Designing a minibinder against a Flavobacteriaceae UspA

The site on this universal stress protein, UspA from Flavobacteriaceae, posed a mixed chemical problem. It offered the edge of a beta strand, with backbone groups available for hydrogen bonding, beside helices and loops where hydrophobic side chains lay among lysines and glutamates. A 68-residue minibinder had to accommodate all of these on one face. Every structure and every shift in binding described here was predicted, and none was measured.

Target sequence: MKRILVPVDFSIQSENALKTAAYYGRTFDYEIVAVHMLELSTAMMNNSNTTKETVLYLKLAENKFNEFLDKDYLKDVKVTPILKHYKVFTELNTLYNEEKIDLVMMGSKGATGFKEFLIGSNAQKVIRHSNVPVLVIKDEPLDHGFKKAIFACDFTDDSIGPYKRIKEFCDFIGLQTKMIYVNTPGKSFLSSAEMRNTVKNFFDKANNNSDHLEDVSYISDYTIEAGITNYAKSYDADIIIMTTHGRSSFSQIFDHSITEDVVNHVNIPVISFKILPKSERK

Starting binder: MRRPTRTWSLPGVNKEIEVIEAIESIDKNGQRRFDIEITYKDGSVIRIILFLESSEALLKILDELRKV

Structure prediction before any mutation:
């Protein structure tokens, strides 16, 4: 069963994410779980003096949800609406497990004419804490499939698992990928031979054939984010795929802040596959 | 894993709601969770997940919700 969760705040950005999820529902047989996070505090909900305010808020949220979901683009797609008490974003992983979510699609916040606005605080928290891949939809919904992806990988052993899941996902949706290695100055700098050895060792451990070594582009830039952003433009990519370390104790290049920086500096969708701690990989 | 403890099924009082169903459970952190399902007379359904301190708090919310 394939299921997409769409966080809904009733904005145009969340509608763009919902439109994209609807396309996946029709094309790849995904079901949609639409979730709105209620912003009332636990103390307010448990106080008898505020019960009527709480109920009015619930009714307003429900009415907005019904209006938001009453769309022609959803008519042949199964949608399950959920209003969920906001408490701690890490509890979303519990909901992902209960609803068997394979992918989270969400909007980012942006203003017309400005391409470097920061993603919203909710999107940051979802990216940071999600054990499920997160696709961030930018200014436009995707009414058609992706064709060209760059896959920014740090080629560490911890990324082998995510790499395999990314390949399975891309094969399923028919997405062509170009893998990149971004070389930066300072302590992380590698010679050309060192980069090739790192990539070769990665693929040897992943048990892939040598064709992937020829598909990796080796690029240099001042930061990882700049390298990804600049190459995505020159390659004319329509989606960026990243592995990311969540709250990692490793001194690795690809943490959640790099993913957030990339999202802030591109107009195309970004999908992140979090590298889970060994205790959570089962 | 949640363990269910109580369930409720309350008819609607207003013209739009057919029934409200709720399930109390205790999550793995010991928190009281209530899964509420509202079935409307037109057949539509919405689910609401709340973390409340007691079933008394739930019942106050449900009583107001089904009247409005």
């Amino acid at each position: 069963m394939k299921r997409i969760l769409v966080p809904v705040d009733f904005s145009i950005q969340s509608e763009n994410a919902l439109k994209t999820a609807a396309y996946y529902g029709r094309t790849f047989d995904y079901e949609i779980v639409a979730v709105h996070m209620l912003e009332l505090s636990t103390a307010m909900m448990n106080n008898s003096n505020t019960t009527k305010e709480t109920v009015l808020y619930l009714k307003l949220a429900e009415n907005k949800f019904n209006e938001f979901l009453d769309k022609d683009y959803l008519k042949d797609v199964k949608v399950t609406p959920i209003l969920k008490h906001y408490k701690v974003f890490t509890e979303l992983n519990t909901l992902y497990n209960e609803e068997k979510i394979d992918l989270v699609m969400m909007g980012s916040k942006g203003a017309t004419g400005f391409k470097e606005f920061l993603i919203g605080s909710n999107a940051q928290k979802v990216i940071r804490h999600s054990n499920v891949p997160v696709l961030v939809i930018k200014d436009e919904p995707l009414d058609h499939g992706f064709k060209k992806a760059i896959f920014a990988c740090d080629f560490t052993d911890d990324s082998i698992g995510p790499y395999k899941r990314i390949k399975e996902f891309c094969d399923f949706i028919g997405l062509q990928t170009k893998m990149i290695y971004v070389n930066t100055p300072g302590k992380s700098f590698l010679s050309s031979a060192e980069m090739r050895n790192t990539v070769k060792n990665f693929f040897d451990k992943a048990n892939n054939n040598s064709d992937h070594l020829e598909d990796v582009s080796y690029i240099s830039d001042y930061t990882i984010e700049a390298g990804i952003t600049n190459y995505a433009k020159s390659y004319d990519a329509d989606i960026i795929i990243m592995t990311t370390h969540g709250r990692s104790s490793f001194s690795q290049i690809f943490d959640h802040s790099i993913t957030e920086d990339v999202v802030n500096h591109v107009n195309i969708p970004v999908i992140s596959f979090k590298i889970l701690p060994k205790s959570e990989r089962k | 894993m949640r363990r269910p403890t109580r369930t409720w099924s309350l008819p609607g009082v207003n013209k739009e709601i057919e029934v409200i169903e709720a399930i109390e459970s205790i999550d793995k952190n010991g928190q009281r969770r209530f899964d509420i399902e509202i079935t409307y007379k037109d057949g539509s359904v919405i689910r609401i997940i709340l973390f409340l301190e007691s079933s008394e708090a739930l019942l106050k919310i449900l009583d107001e919700l089904r009247k409005v």

In the starting model, the binder's fourth strand paired with the target through backbone hydrogen bonds from Arg47, Ile49 and Phe51 to target Pro81, Leu83 and His85. The binder's helix lay against target Lys52, Val55 and Lys59. Each round made changes to the current lead, initially this design, and was judged against it.

Round 1. Arg2Gln, Ile49Lys, Leu50Arg and Ser54Ala together gave a large predicted loss. No reliable complex emerged, so only the old contacts could be read. Binder Ile49 had rested on target Ile82 and Lys84, and Leu50 on target Met45. Charging both positions probably made the strand costly to bury, and the salt bridge from Arg2 to target Glu98 was also given up.

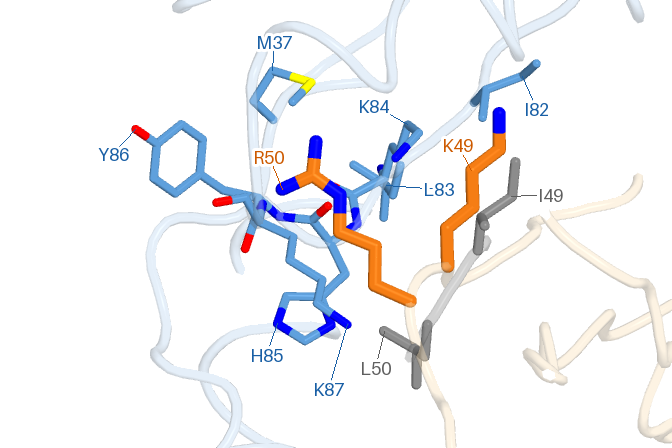
Ile49Lys and Leu50Arg laid onto the earlier pose near target Ile82, Lys84 and His85, with old side chains gray, new ones orange and target residues blue. Dashes in these pictures mark polar contacts in a single prediction; only those that persist from model to model count as bonds in the text.

Round 2. With Ile48Lys, Ile49Val, Leu50Tyr and Leu52Phe, the design came out far behind in the prediction. It could not be placed with confidence. Binder Ile48 had covered target Leu83, a poor setting for a charge, while Leu50 and Leu52 had shared target Met45, where rings may have been too bulky. Either explanation could account for the result.

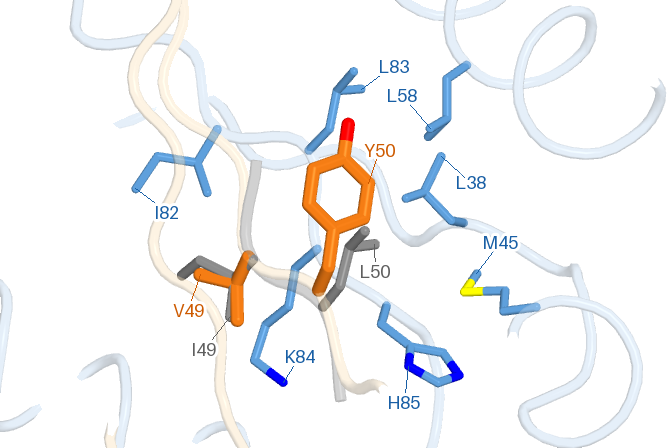
Ile49Val and Leu50Tyr superimposed on the earlier pose, with target Leu38, Met45, Leu58 and Ile82.

Round 3. Arg47Leu, Glu53Asp, Ile61Leu and Glu64Met produced a predicted loss. Binder Leu47 kept the strand pairing and the contact with target Ile82, but could not form arginine's salt bridge to target Glu99. Asp53 lacked the earlier backbone hydrogen bond to target Asn46, and binder Ala57 and Lys60 lost their contacts with target Asn46 and Ser48. Met64 packed much as glutamate had. New packing of Leu50 and Leu61 on target Leu58 apparently did not repay the polar losses.

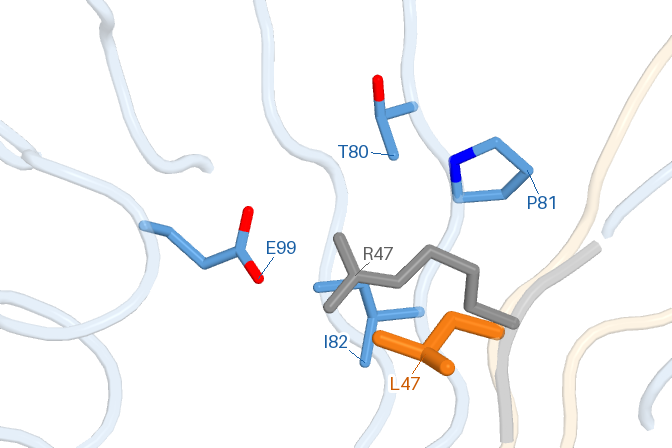
Arg47Leu beside target Thr80, Pro81, Ile82 and Glu99.

Round 4. Phe51Tyr and Glu53Asp brought a predicted gain, and this variant became the current lead. Binder Tyr51 still lay on target His85 and Lys87, and this time Asp53 retained the backbone hydrogen bond to target Asn46. The new contact was elsewhere, a hydrogen bond from binder Tyr40 to target Lys59. A tyrosine hydroxyl may suit these charged surroundings, but the contacts at the changed positions did not explain the gain.

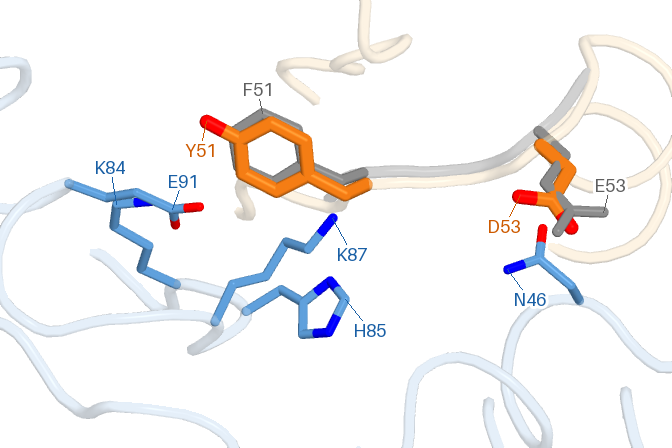
Phe51Tyr and Glu53Asp among target Asn46, Lys84, His85, Lys87 and Glu91.

Round 5. A large predicted loss followed Arg47Leu, Leu50Tyr, Leu52Tyr and Asp53Leu. The model settled on no dependable arrangement. The set removed the charge facing target Glu99, again put rings where leucines had met target Met45, and placed a hydrophobic side chain by target Asn46. Since round 3 had still docked with Arg47Leu, the other changes probably contributed.

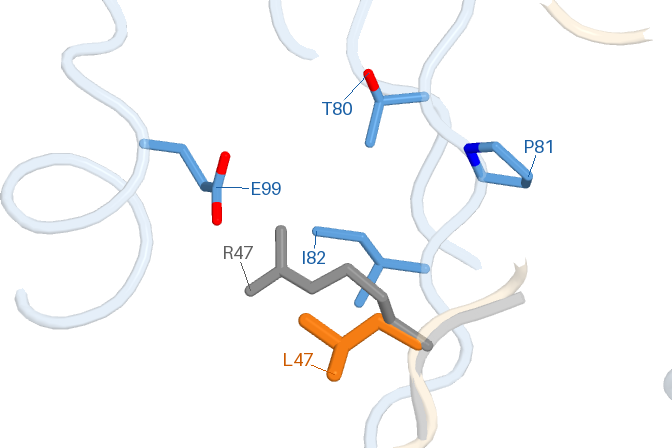
Arg47Leu shown with target Pro81, Ile82 and Glu99.

Round 6. The combination of Arg33Gly, Ile48Ala, Ile61Leu and Glu64Arg fell far behind in the prediction. No trustworthy complex remained to inspect. Glycine removed binder Arg33's salt bridge to target Glu98 and may have destabilized the third strand. Alanine offered little cover for target Leu83, and Arg64 brought a positive charge to a helix position that had touched target Lys52.

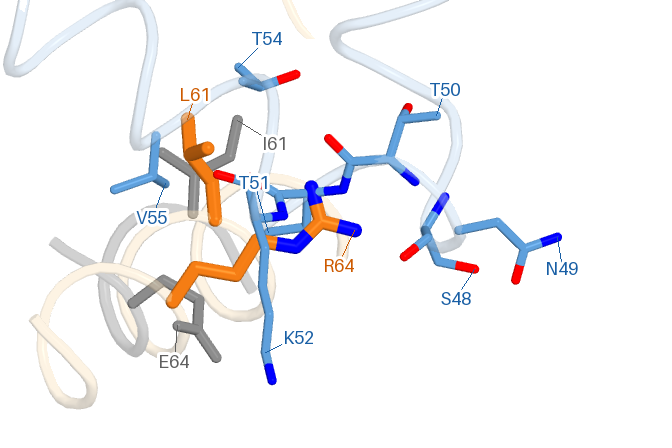
Ile61Leu and Glu64Arg mapped onto the earlier pose, near target Thr51, Lys52, Thr54 and Val55.

Round 7. Gln31Glu, Phe34Tyr, Ala57Ser and Lys60Arg came out ahead in the prediction, and all four were carried forward in the current lead. On the binder's third strand, Glu31 turned a hydrogen bond with target Lys87 into a salt bridge. On its helix, Ser57 hydrogen-bonded to target Asn46, which alanine had only grazed. Arg60 reached the backbone of that same asparagine while staying against target Ser48. Binder Tyr34, like the phenylalanine, made no lasting contact. Better polar pairing was the likely reason, though no single change could be credited.

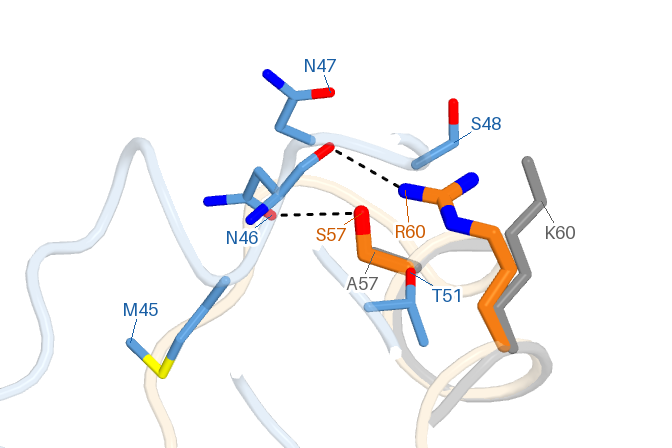
Lys60Arg and Ala57Ser alongside target Met45, Asn46, Asn47 and Ser48.

Round 8. Glu31Arg, Ile46Met, Ile49Leu and Arg60Tyr led to a predicted loss. Binder Arg31 found a salt bridge with target Glu91 but sat close to the like charge of target Lys87. Tyr60 traded the hydrogen bond to target Asn46 for packing on target Thr51 and Val55. Leu49 preserved isoleucine's contacts, and Met46 additionally reached target Phe65, while binder Tyr40 exchanged its bond to target Lys59 for one to target Asn66. As in round 3, extra packing seemed not to offset disrupted polar pairs.

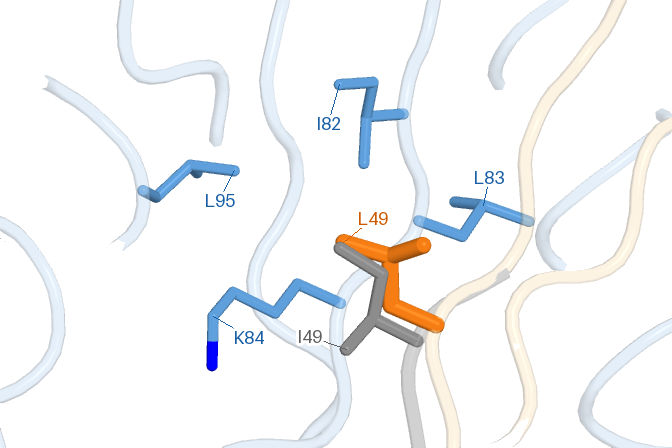
Ile49Leu next to target Ile82, Leu83, Lys84 and Leu95.

Round 9. Ile26Val and Val45Ser left the prediction essentially level, and the current lead was kept. Binder position 26 had no persistent target contact, and position 45 only brushed target Pro81 with either side chain. Elsewhere, binder Tyr51 gained hydrogen bonds to target Lys84 and Glu91, Arg2 let go of target Glu98, and Glu31 drew near the like-charged target Glu91. These shifts may have cancelled.

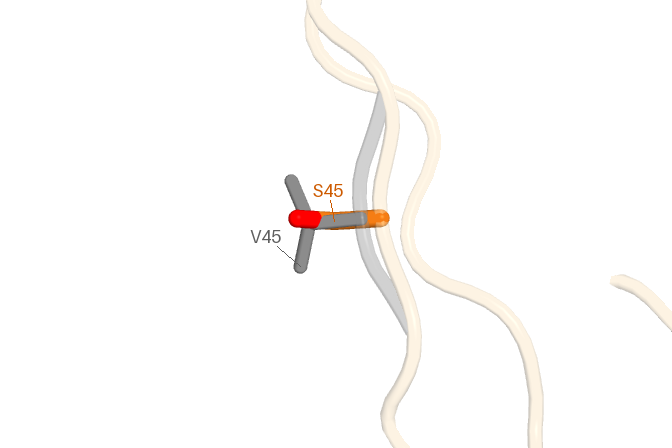
Val45Ser, with no target residue close enough to be drawn.

Round 10. For Arg47Leu, Tyr51Ser, Ile61Gln and Glu64Gln, the predicted loss was large. The binder's placement became uncertain. Besides forfeiting the salt bridge to target Glu99, it lost the ring that had lain on target Lys87 and Glu91, which serine was too small to replace. The glutamines altered helix positions that had rested on target Thr54, Lys52 and Val55, so both strand and helix may have loosened.

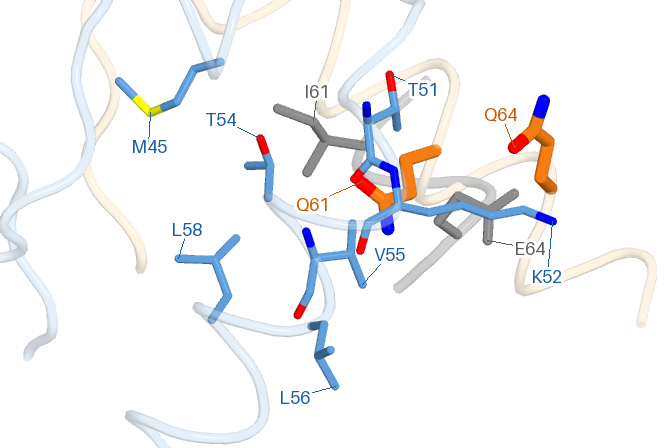
Ile61Gln and Glu64Gln overlaid on the earlier pose, facing target Lys52, Thr54, Val55 and Leu58.

Round 11. Met1Gly, Arg2Trp, Arg47Lys and Ser57Asn put the design behind in the prediction. Binder Lys47 maintained the strand pairing and the salt bridge to target Glu99, and Asn57 still hydrogen-bonded to target Asn46. Position 1 stayed clear of the target, but Trp2 lost arginine's hold on target Glu98. Hydrogen bonds from binder Tyr40 to target Lys59 and from Arg60 to target Asn46 also vanished. Those may have mattered, given that round 9 had shed the Arg2 bridge without a net cost.

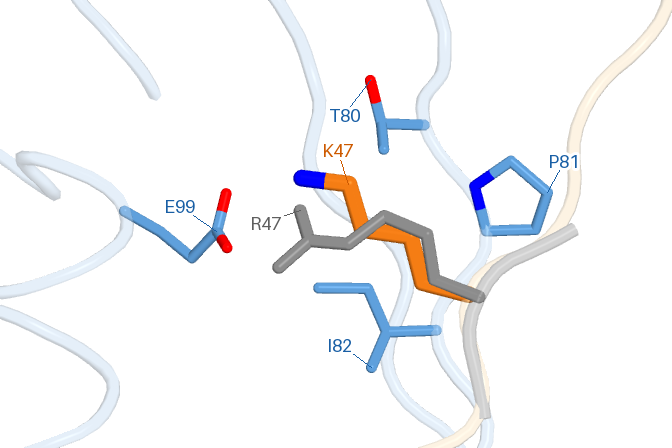
Arg47Lys with target Thr80, Pro81, Ile82 and Glu99.

Round 12. The variant carrying Arg2Tyr, Ile49Tyr, Leu52Ser and Leu65Tyr showed a large predicted loss. It yielded no convincing complex. Tyrosine may have crowded binder position 49 against target Ile82 and Lys84, or position 65 against target Val55 and Lys59. Serine withdrew a hydrophobic partner from target Met45, and position 2 lost its charge opposite target Glu98.

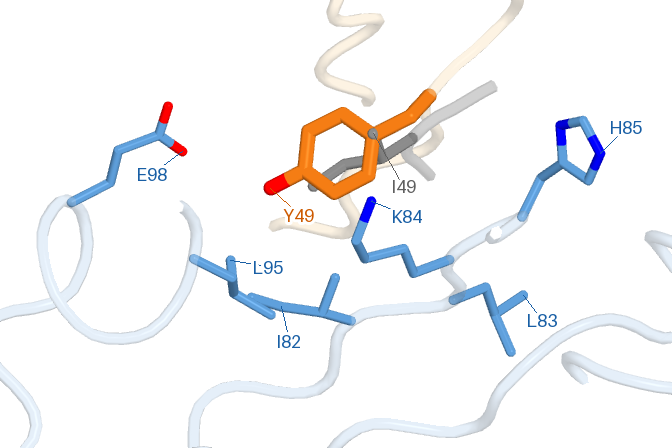
Ile49Tyr placed on the earlier pose, among target Ile82, Lys84, Leu95 and Glu98.

Round 13. Leu50Lys and Asp53Pro left the design well behind in the prediction, a large loss. No binding geometry could be trusted. In the current lead, binder Leu50 sat on target Met45 and Leu58, where a lysine charge would be hard to bury. Proline, with its constrained backbone and missing amide hydrogen, could also have disturbed the binder loop's backbone bond to target Asn46.

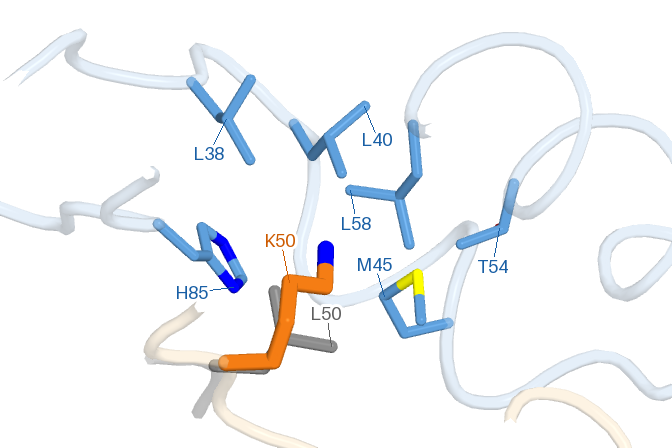
Leu50Lys near target Leu38, Leu40, Met45 and Leu58.

Round 14. Arg47Glu, Tyr51Ser, Ser57Gln and Glu64Arg resulted in a large predicted loss. The docking was again unresolved. The two charge reversals would have set binder Glu47 against target Glu99 and Arg64 against target Lys52, making repulsion a plausible cause. The ring at binder position 51 was also gone, and glutamine may have been too long for serine's place beside target Asn46.

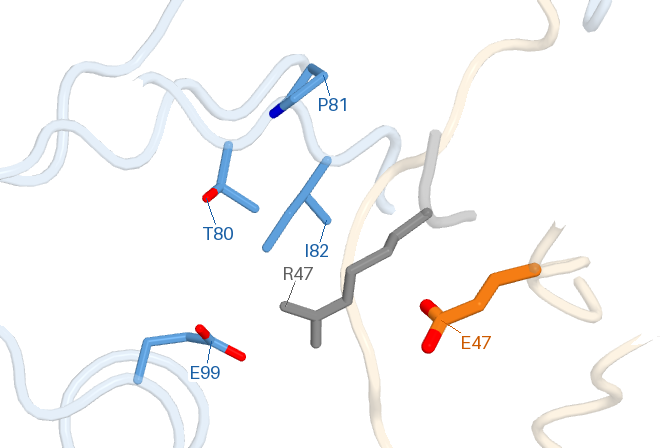
Arg47Glu laid over the earlier pose, by target Pro81, Ile82 and Glu99.

Round 15. Glu31Lys with Leu50Asp came out far behind in the prediction. Without a credible complex, the explanation rested on the old contacts. Binder Lys31 would have faced target Lys87 in place of a salt bridge, and Asp50 put a carboxylate on the hydrophobic patch of target Met45 and Leu58. Every replacement of Leu50, positive, negative or aromatic, had accompanied a large predicted loss, although none was tested alone.

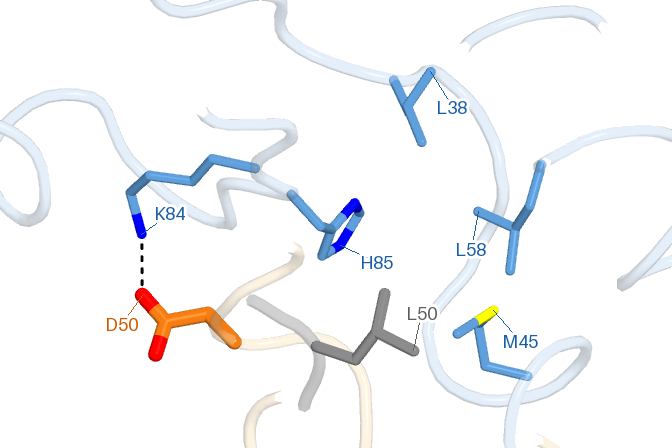
Leu50Asp amid target Leu38, Met45, Leu58 and His85.

The best design overall was the one from round 7, with a confidently modelled interface and a large predicted gain over the start. It carried Phe51Tyr and Glu53Asp from round 4, plus Gln31Glu, Phe34Tyr, Ala57Ser and Lys60Arg.

Final binder: MRRPTRTWSLPGVNKEIEVIEAIESIDKNGERRYDIEITYKDGSVIRIILYLDSSESLLRILDELRKV

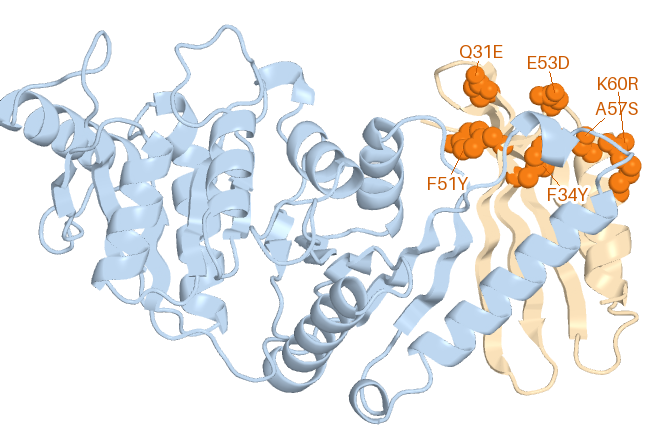
The whole final complex, with the target pale blue, the binder pale orange and side chains that differ from the start as orange spheres.

For this target, the predictions favored a binder strand paired with target Pro81, Leu83 and His85 and lined with aliphatic side chains. That meant isoleucines at binder positions 46, 48 and 49 over target Leu83 and Ile82, and leucines at 50 and 52 over target Met45, with Leu50 also reaching target Leu58. An aromatic ring at binder position 51 completed the strand, and Ile61 and Leu65 seated the helix on target Thr54 and Val55.

Around that core, the predictions favored matched polar groups: binder Glu31 opposite target Lys87, arginines at 33 and 47 opposite target Glu98 and Glu99, and Glu64 near target Lys52. Binder Tyr40 hydrogen-bonded to target Lys59 and Glu62, and Asp53, Ser57 and Arg60 to target Asn46. The predictions disfavored charges or rings at binder positions 48 to 50 and 52, serine at 51, reversed charges at the rim, and trading polar pairs for extra packing. Because the changes always came in groups, these preferences were firmer as a pattern than for any one residue.